Mutating a nanobody against a beta/gamma crystallin domain

The target, a beta/gamma crystallin 'Greek key' domain-containing protein from Clupeocephala, has the sequence: MICLAEQLNVKHINLAHHPHNAQYTSNAGMKLSQNMDRMGKHTGSFRIRLYERPDFQGQTMECSDDCPSLFERFRQREVHSCNVLDGAWIFFEQPNFRGRQYLLERGEYRCFTDWNAMHPTVGSIRRIQDF

The starting binder, a nanobody numbered sequentially along its chain, is: QVQLVESGGGSAQPGGSLRLSCAVSGSTSDVLAYGWFRQAPGKQRELVARILYNNERTNYADSVKGRFTISRDNGWNTVYLQSNSLKPEDSAVYYCNVLMFDPETGKFEYYWGQGTQVTVSS

A model of the two together, with the target as the first chain:
């Protein structure tokens, strides 16, 4: 399924993840600077919630550590929305941290286009511990 | 592989401005973030500003918020730090930095420029 409504809706795309709207609104509890050291690295826990369908619907997959294969762990090859609860994460199109990469900061992503992907394929995910 | 060259440092009066530039060349396809860090004598290097490649979100140290702005040109060939309302405590060597992920090693790699001195007189 393509998230065309999110792509065409300036209020949706720009309000949810646009710098002045999505960043502020979706990060209402944004205290990332409070959990960062002098080098800007995250010092707290890592948590991400992944969803089978857009807008946080369907089967939920939760991670607090690196996942080298979403298929082996969750029997899923796609992520349509997600909520990055703590820390920052990289999505990889292929298992074992291969393929095209997408960096996701804390916040809500109601559709895969919200992390600039053209397809919902996610094979692996990894925490960014050095960021 | 990736090369970073800072310029635009120098002396300023309190309340003045400087625009730092970081020329970025080489293999940049795997860059996750571009940053500016600084290090004053006897102190640890600290983040000043950071911009993410994929969504252009920015982060700033509390000490520079509202005064400094990180930006880039269209091709990501140059990353800038516009440093306004300078204070003596902003005096430091400023380093450009990129963060990359190496899928072969599974590790994040930092690449640094040589640094450019900023001195704000009292």
């Amino acid at each position: 399924m393509i998230c065309l409504a999110e792509q065409l809706n300036v209020k949706h795309i720009n309000l949810a993840h646009h710098p002045h709207n999505a960043q502020y609104t979706s990060n209402a509890g944004m205290k990332l600077s409070q959990n960062m050291d002098r080098m800007g690295k995250h010092t707290g826990s890592f948590r991400i919630r992944l969803y089978e369908r857009p807008d946080f619907q369907g089967q939920t997959m939760e991670c607090s550590d690196d996942c080298p294969s979403l298929f082996e762990r969750f029997r899923q090859r796609e992520v349509h929305s997600c909520n990055v609860l703590d820390g920052a994460w990289i999505f990889f199109e292929q298992p074992n941290f291969r393929g095209r990469q997408y960096l996701l900061e804390r916040g809500e992503y109601r559709c895969f286009t919200d992390w600039n992907a053209m397809h919902p394929t996610v094979g692996s995910i990894r925490r960014i511990q050095d960021f | 592989q990736v090369q970073l060259v800072e310029s635009g440092g120098g002396s300023a009066q309190p309340g003045g401005s400087l625009r730092l530039s970081c020329a970025v060349s080489g293999s940049t396809s795997d860059v996750l973030a571009y940053g500016w860090f600084r290090q004053a004598p006897g102190k640890q290097r600290e983040l000043v500003a950071r911009i993410l490649y994929n969504n252009e979100r920015t982060n700033y140290a509390d000490s520079v918020k509202g005064r400094f702005t990180i930006s880039r040109d269209n091709g990501w060939n140059t990353v800038y730090l516009q440093s306004n309302s300078l204070k003596p405590e902003d005096s430091a060597v400023y380093y450009c930095n990129v963060l990359m992920f190496d899928p072969e090693t599974g590790k994040f790699e930092y690449y640094w420029g040589q640094g450019t001195q900023v001195t704000v007189s009292s």

The nanobody's three binding loops, CDR1 to CDR3, cover a target surface that mixes hydrophobic residues (Ile90, Phe92, Phe97, Leu103, Phe131) with charged ones (Glu105, Arg126, Asp130). Its framework rests against the target loop from Arg38 to Gly40.

All structures and effects described here come from computation, not experiment. Each design mutates the parent, meaning the best binder so far.

Design 1. All told, the Gly106→Tyr variant is predicted to bind about as strongly as its parent. This CDR3 glycine makes a backbone hydrogen bond to target Arg126. The variant cannot be placed reliably, so the tyrosine's contacts are unknown. Glycine stays.

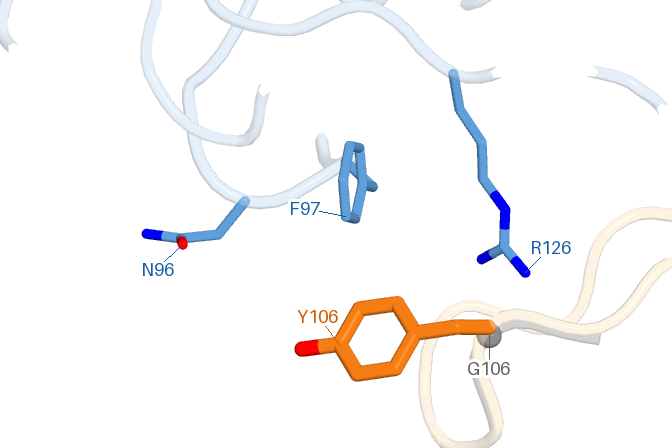
Gly106→Tyr near target Asn96, Phe97 and Arg126, with old side chains gray, new ones orange and target residues blue. Dashes in these pictures mark polar contacts in a single prediction; the text goes by what most predictions agree on, which may be fewer bonds.

Design 2. The predicted effect of Leu32→Tyr, Asn54→Tyr and Arg57→Leu is unfavorable. In the parent, CDR1's Leu32 packs against target Ile90 and Leu103. In CDR2, Asn54 hydrogen-bonds to target Leu103 and Asn116, and Arg57 forms a salt bridge with target Glu105. Leucine cannot supply that charge, but the new pose is uncertain and blame cannot be assigned. All three are dropped.

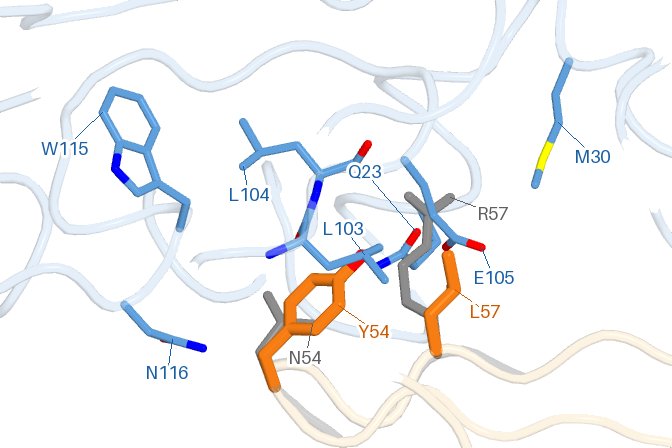
Arg57→Leu and Asn54→Tyr, laid onto the parent's pose, near target Leu103, Glu105 and Asn116.

Design 3. Arg57→Lys and Phe108→Ala leave predicted binding about the same. Lysine keeps the salt bridge to target Glu105 but loses the hydrogen bond to target Arg106. In CDR3, alanine gives up most of the ring's packing on target Ile90, Ile128 and Asp130. The binder shifts, apparently tolerating these losses, and the parent stands.

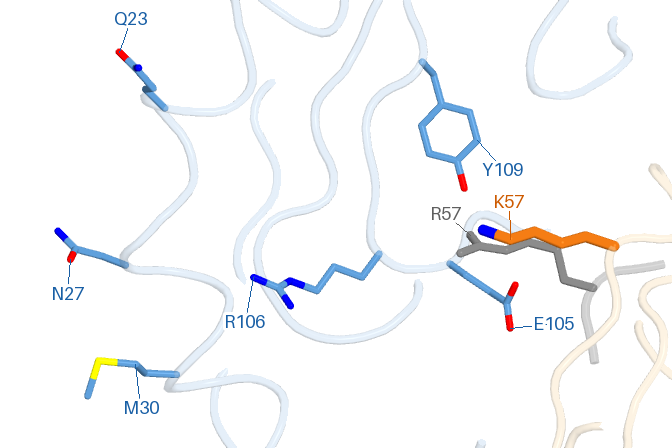
Arg57→Lys near target Glu105, Arg106 and Tyr109.

Design 4. Once Arg50→Tyr and Asn59→Trp are made, the binder is expected to grip more loosely than the parent. In CDR2, Arg50 hydrogen-bonds to the backbone of target Gly40 and lies against target Phe131, while Asn59 only grazes target Glu105. Two bulky rings may fit poorly here, though no dependable pose confirms it. Neither is kept.

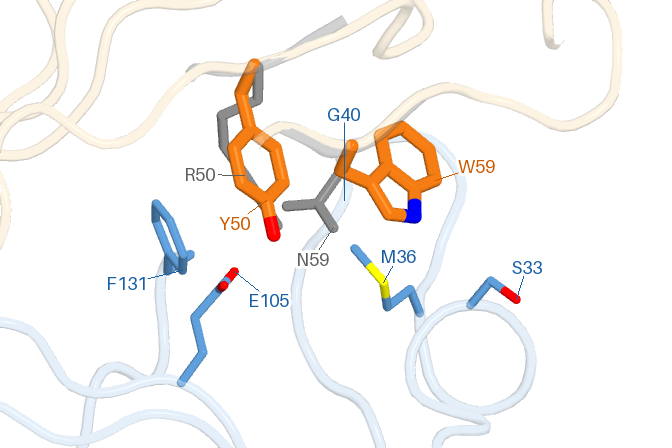
Arg50→Tyr and Asn59→Trp, laid onto the parent's pose, near target Gly40, Glu105 and Phe131.

Design 5. Carrying Asp30→Asn and Phe101→Trp, the modelled complex appears more stable than the parent's. In CDR1, Asn30 turns a glancing contact with target Gln101 into a hydrogen bond. In CDR3, Trp101 retains packing on target Phe92, Phe97 and Arg126 and adds a hydrogen bond to the Phe97 backbone, plausibly through the ring NH that phenylalanine lacks. Either could explain the gain, and both enter the parent.

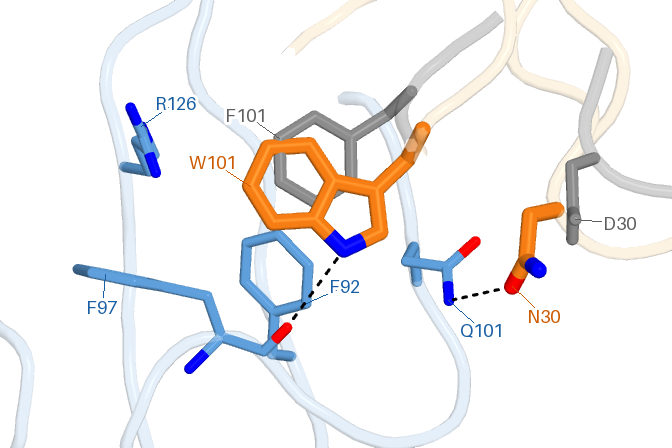
Phe101→Trp and Asp30→Asn near target Phe92, Phe97, Gln101 and Arg126.

Design 6. With Gly106→Leu, the binder is predicted to bind more tightly. The backbone hydrogen bond to target Arg126 persists, and the binder resettles so that its Phe108 also packs on that arginine. Leucine gains no contact itself, so the benefit may be indirect; why tyrosine gave none is unclear. Leu106 is carried forward.

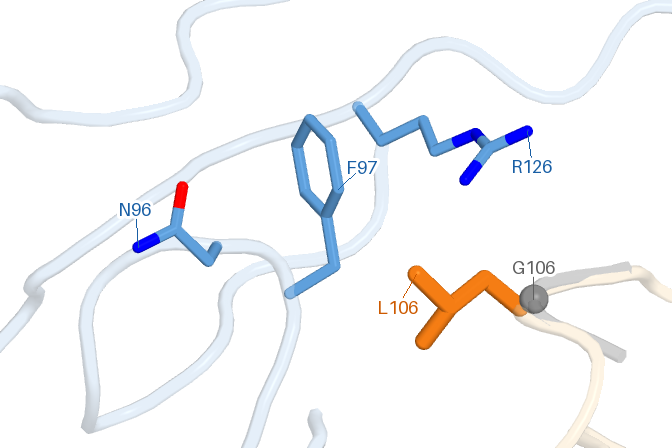
Gly106→Leu near target Phe97 and Arg126, with the old binder laid onto the new pose.

Design 7. All told, the variant with Leu52→Ile and Tyr110→His is predicted to bind far more strongly. In CDR2, isoleucine covers the same target residues as leucine: Leu103, Glu105 and Phe131. In CDR3, histidine keeps the hydrogen bond to the backbone of target Asp130 but no longer packs there. As the pose shifts, binder Leu47 gains target Gly40 and binder Ala33 loses target Phe131. These small changes do not explain so large a gain. This becomes the parent.

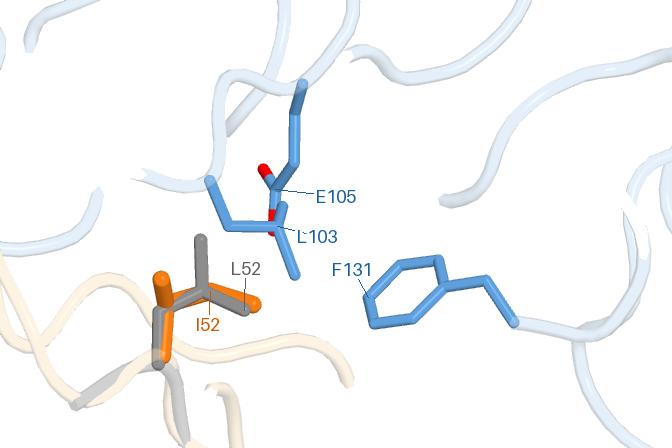
Leu52→Ile near target Leu103, Glu105 and Phe131, with the old binder laid onto the new pose.

Design 8. The computed effect of Arg57→Thr and Leu99→Ile is unfavorable. Arg57 now reaches target Ser26 and hydrogen-bonds to target Tyr109, whereas the short threonine merely brushes target Glu105. CDR3 position 99 packs on target Phe131 either way. The shifted binder gains some contacts but loses framework packing on target Arg38 and Met39. Lost reach at position 57 may contribute, and the pair is discarded.

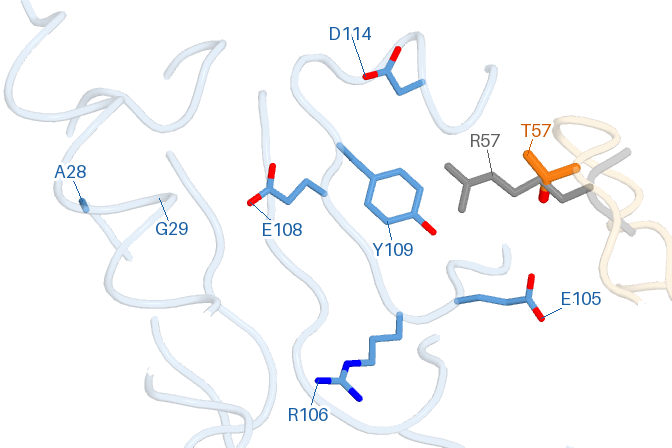
Arg57→Thr near target Glu105, Arg106 and Tyr109.

Design 9. Tyr53→Glu, Thr58→Ser and His110→Arg together improve predicted binding. In CDR2, Glu53 forms a salt bridge with target Arg100, which tyrosine hardly reached, while Ser58 has no lasting contact. Arg110 preserves the hydrogen bond to the backbone of target Asp130, and binder Ala33 regains target Phe131. The new charge pair is a plausible cause, though it is not tested alone. All three join the parent.

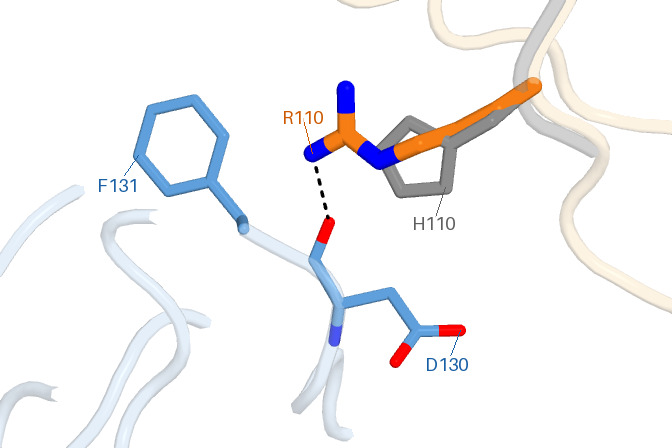
His110→Arg near target Asp130 and Phe131.

Design 10. Once Phe108→Asn is made, the binder is expected to grip about as tightly as the parent. Of the ring's target partners, Ile90, Arg126 and Ile128, asparagine keeps only Ile128. New packing by binder Leu32 and Arg57 may compensate, but the ring again seems dispensable. The parent is unchanged.

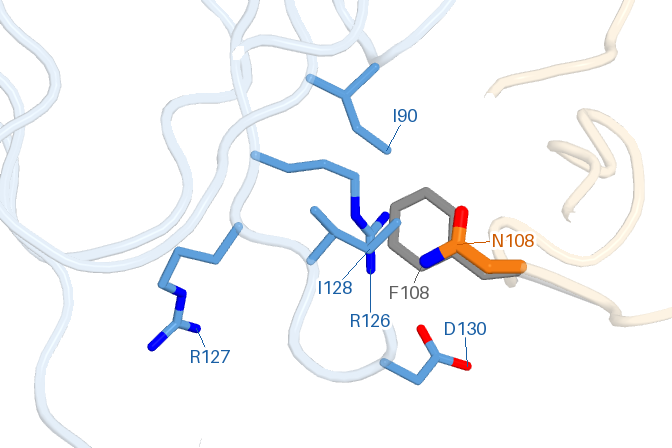
Phe108→Asn near target Ile90, Arg126 and Ile128.

Design 11. Carrying Arg50→His, the modelled complex appears less stable. Histidine still lies against target Phe131 and hydrogen-bonds to target Glu105, but the bond to the backbone of target Gly40 disappears. Arginine's long, flexible reach seems hard to replace with a ring, consistent with design 4. Arg50 stays.

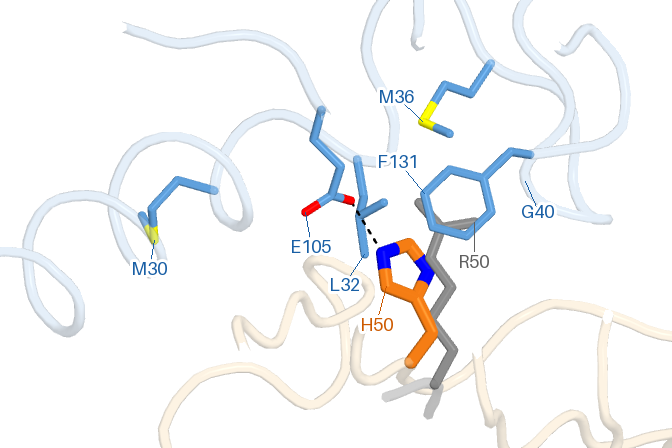
Arg50→His near target Gly40, Glu105 and Phe131.

Design 12. With Pro103→Asp and Phe108→Thr, the binder is predicted to bind just as tightly. CDR3 position 103 hydrogen-bonds to target Arg98 through its own backbone, which aspartate can also do. Threonine only skims target Ile90 and Ile128, while binder Trp101 picks up Ile90, perhaps offsetting the loss. Neither mutation is adopted.

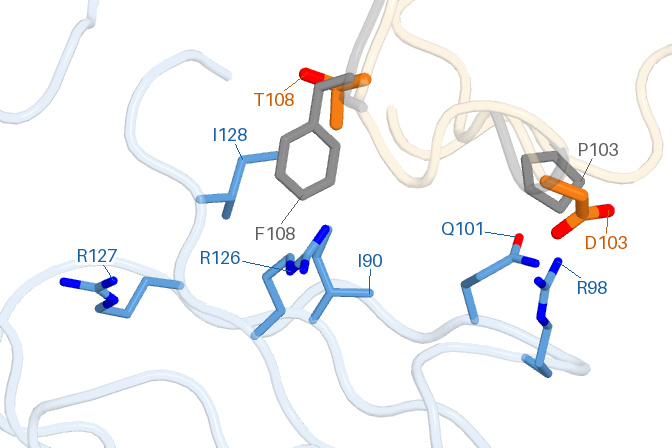
Phe108→Thr and Pro103→Asp near target Ile90, Arg98 and Ile128.

Design 13. All told, the Arg57→Phe variant is predicted to bind more weakly. Phenylalanine can form neither arginine's salt bridge to target Glu105 nor its hydrogen bond to target Tyr109. In the shifted pose, binder Glu53 also parts from target Arg100. This single mutation suggests that a long, positive side chain matters here, and Arg57 stays.

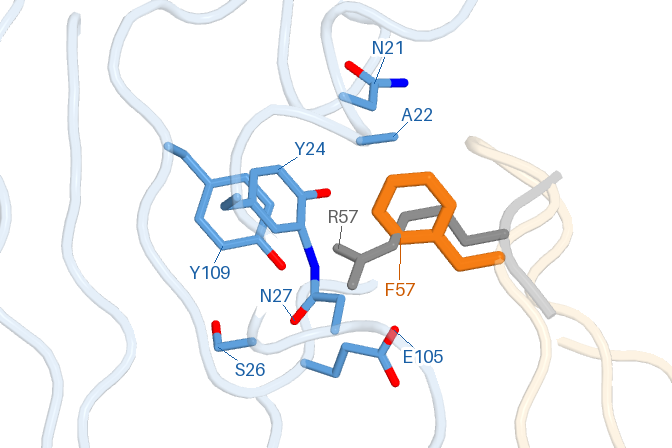
Arg57→Phe near target Tyr24, Glu105 and Tyr109.

Design 14. The computed effect of Ala33→Ile is essentially nil. The larger CDR1 side chain adds target Leu103 to its contact with target Phe131. However, binder Ile52 loses Phe131, and binder Asn54 loses its hydrogen bonds to target Trp115 and Asn116. Gains and losses seem to cancel, and alanine remains.

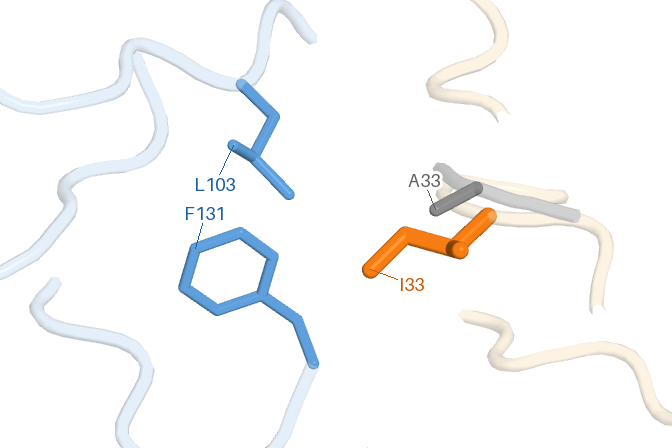
Ala33→Ile near target Leu103 and Phe131.

Design 15. Arg57→Leu and Pro103→Phe worsen predicted binding. Leucine forfeits the bonds to target Glu105 and Tyr109, and position 103 loses its backbone hydrogen bond to target Arg98. Both losses could matter, though the first echoes design 13. The parent is retained.

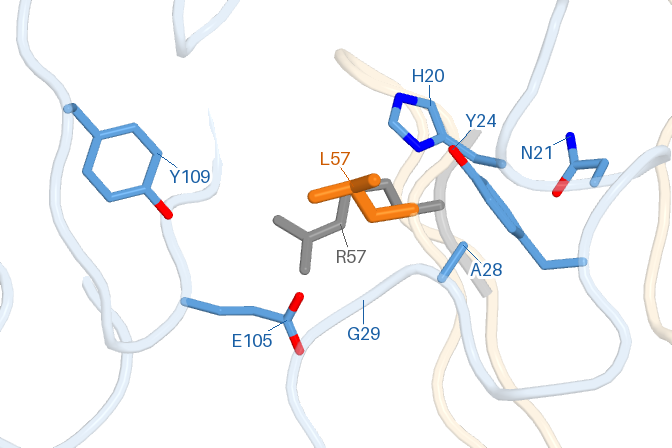
Arg57→Leu near target Ala28, Glu105 and Tyr109.

Design 16. Once Asn54→Asp and Arg110→Tyr are made, the binder is expected to grip far more loosely. Aspartate lacks asparagine's side-chain hydrogen donor, which likely explains the lost bonds to the backbones of target Leu103 and Trp115. Tyr110 misses target Asp130, although it bonded there in the starting design. The salt bridge from binder Glu53 to target Arg100 also breaks. The two mutations cannot be separated, and both are dropped.

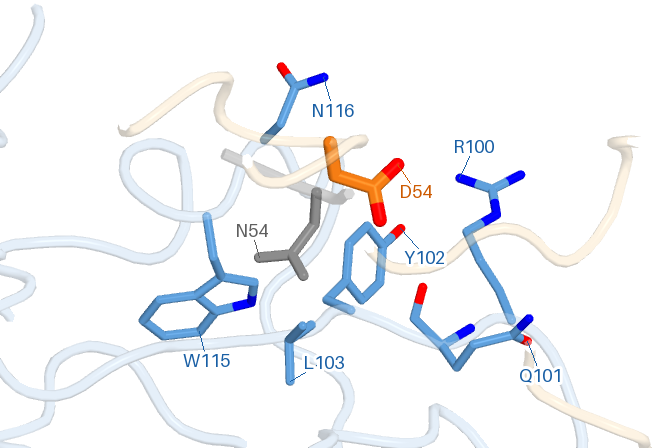
Asn54→Asp near target Leu103, Trp115 and Asn116.

Design 17. Carrying Trp101→Leu and Phe108→Trp, the modelled complex appears far less stable. Leu101 still touches target Phe92 and Gln101 but loses target Arg126 and Phe97, including the hydrogen bond. Trp108 adds target Phe92, while binder Asn30, Ala33 and Phe37 lose contacts. Removing Trp101 is the likelier cause, though extra bulk at 108 may contribute. The parent stands.

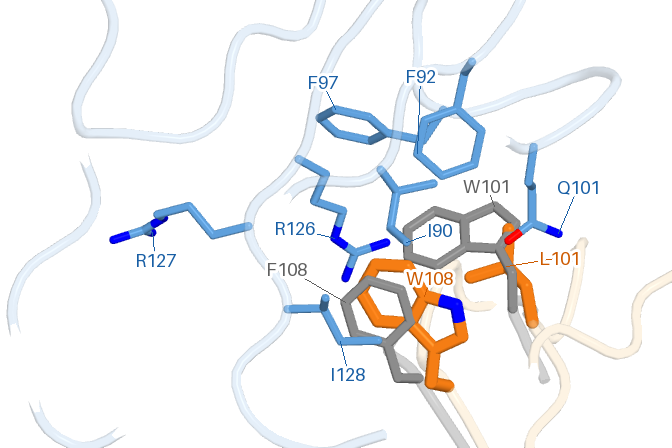
Phe108→Trp and Trp101→Leu near target Phe92, Phe97 and Arg126.

Design 18. With Leu32→Asn and Asn59→Thr, the binder is predicted to bind less tightly. Asn32 trades hydrophobic packing on target Ile90 for a hydrogen bond to target Gln101. Thr59 loses the hydrogen bond that Asn59 now makes to target Glu105. The new bond apparently does not repay the losses, and neither mutation is kept.

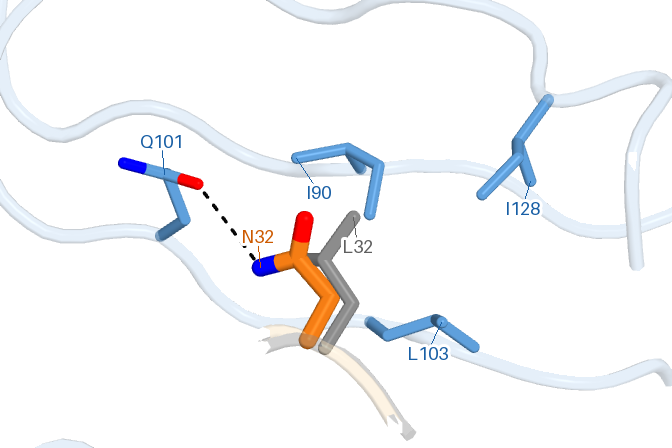
Leu32→Asn near target Ile90, Gln101 and Leu103.

The best overall is design 9, which has a confidently modelled interface and is predicted to bind far better than the start. It carries Asp30→Asn, Leu52→Ile, Tyr53→Glu, Thr58→Ser, Phe101→Trp, Gly106→Leu and Tyr110→Arg.

Its sequence is: QVQLVESGGGSAQPGGSLRLSCAVSGSTSNVLAYGWFRQAPGKQRELVARIIENNERSNYADSVKGRFTISRDNGWNTVYLQSNSLKPEDSAVYYCNVLMWDPETLKFERYWGQGTQVTVSS

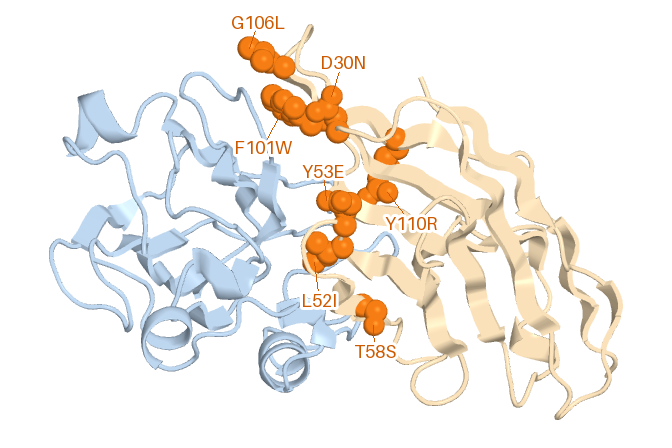
The final complex, with the target pale blue, the binder pale orange and side chains that differ from the start as orange spheres.

For this target, the predictions favor a large aromatic hydrogen donor at binder position 101, against target Phe92, Phe97 and Arg126. They favor aliphatic residues at 32 and 52, covering target Ile90, Leu103 and Phe131, and leucine at 106. The polar contacts call for arginine at 50 to reach target Gly40, a long positive residue at 57 near target Glu105, and asparagine at 54 facing the target's backbone. Asn30, Glu53, Ile52 and Arg110 belong to favored combinations, though none is proven alone.

Binder position 108 tolerates smaller residues, and enlarging 33 brings no predicted gain. The predictions argue against rings at 50 and uncharged residues at 57 and, less directly, against replacing Leu32 or Asn54 or shrinking Trp101.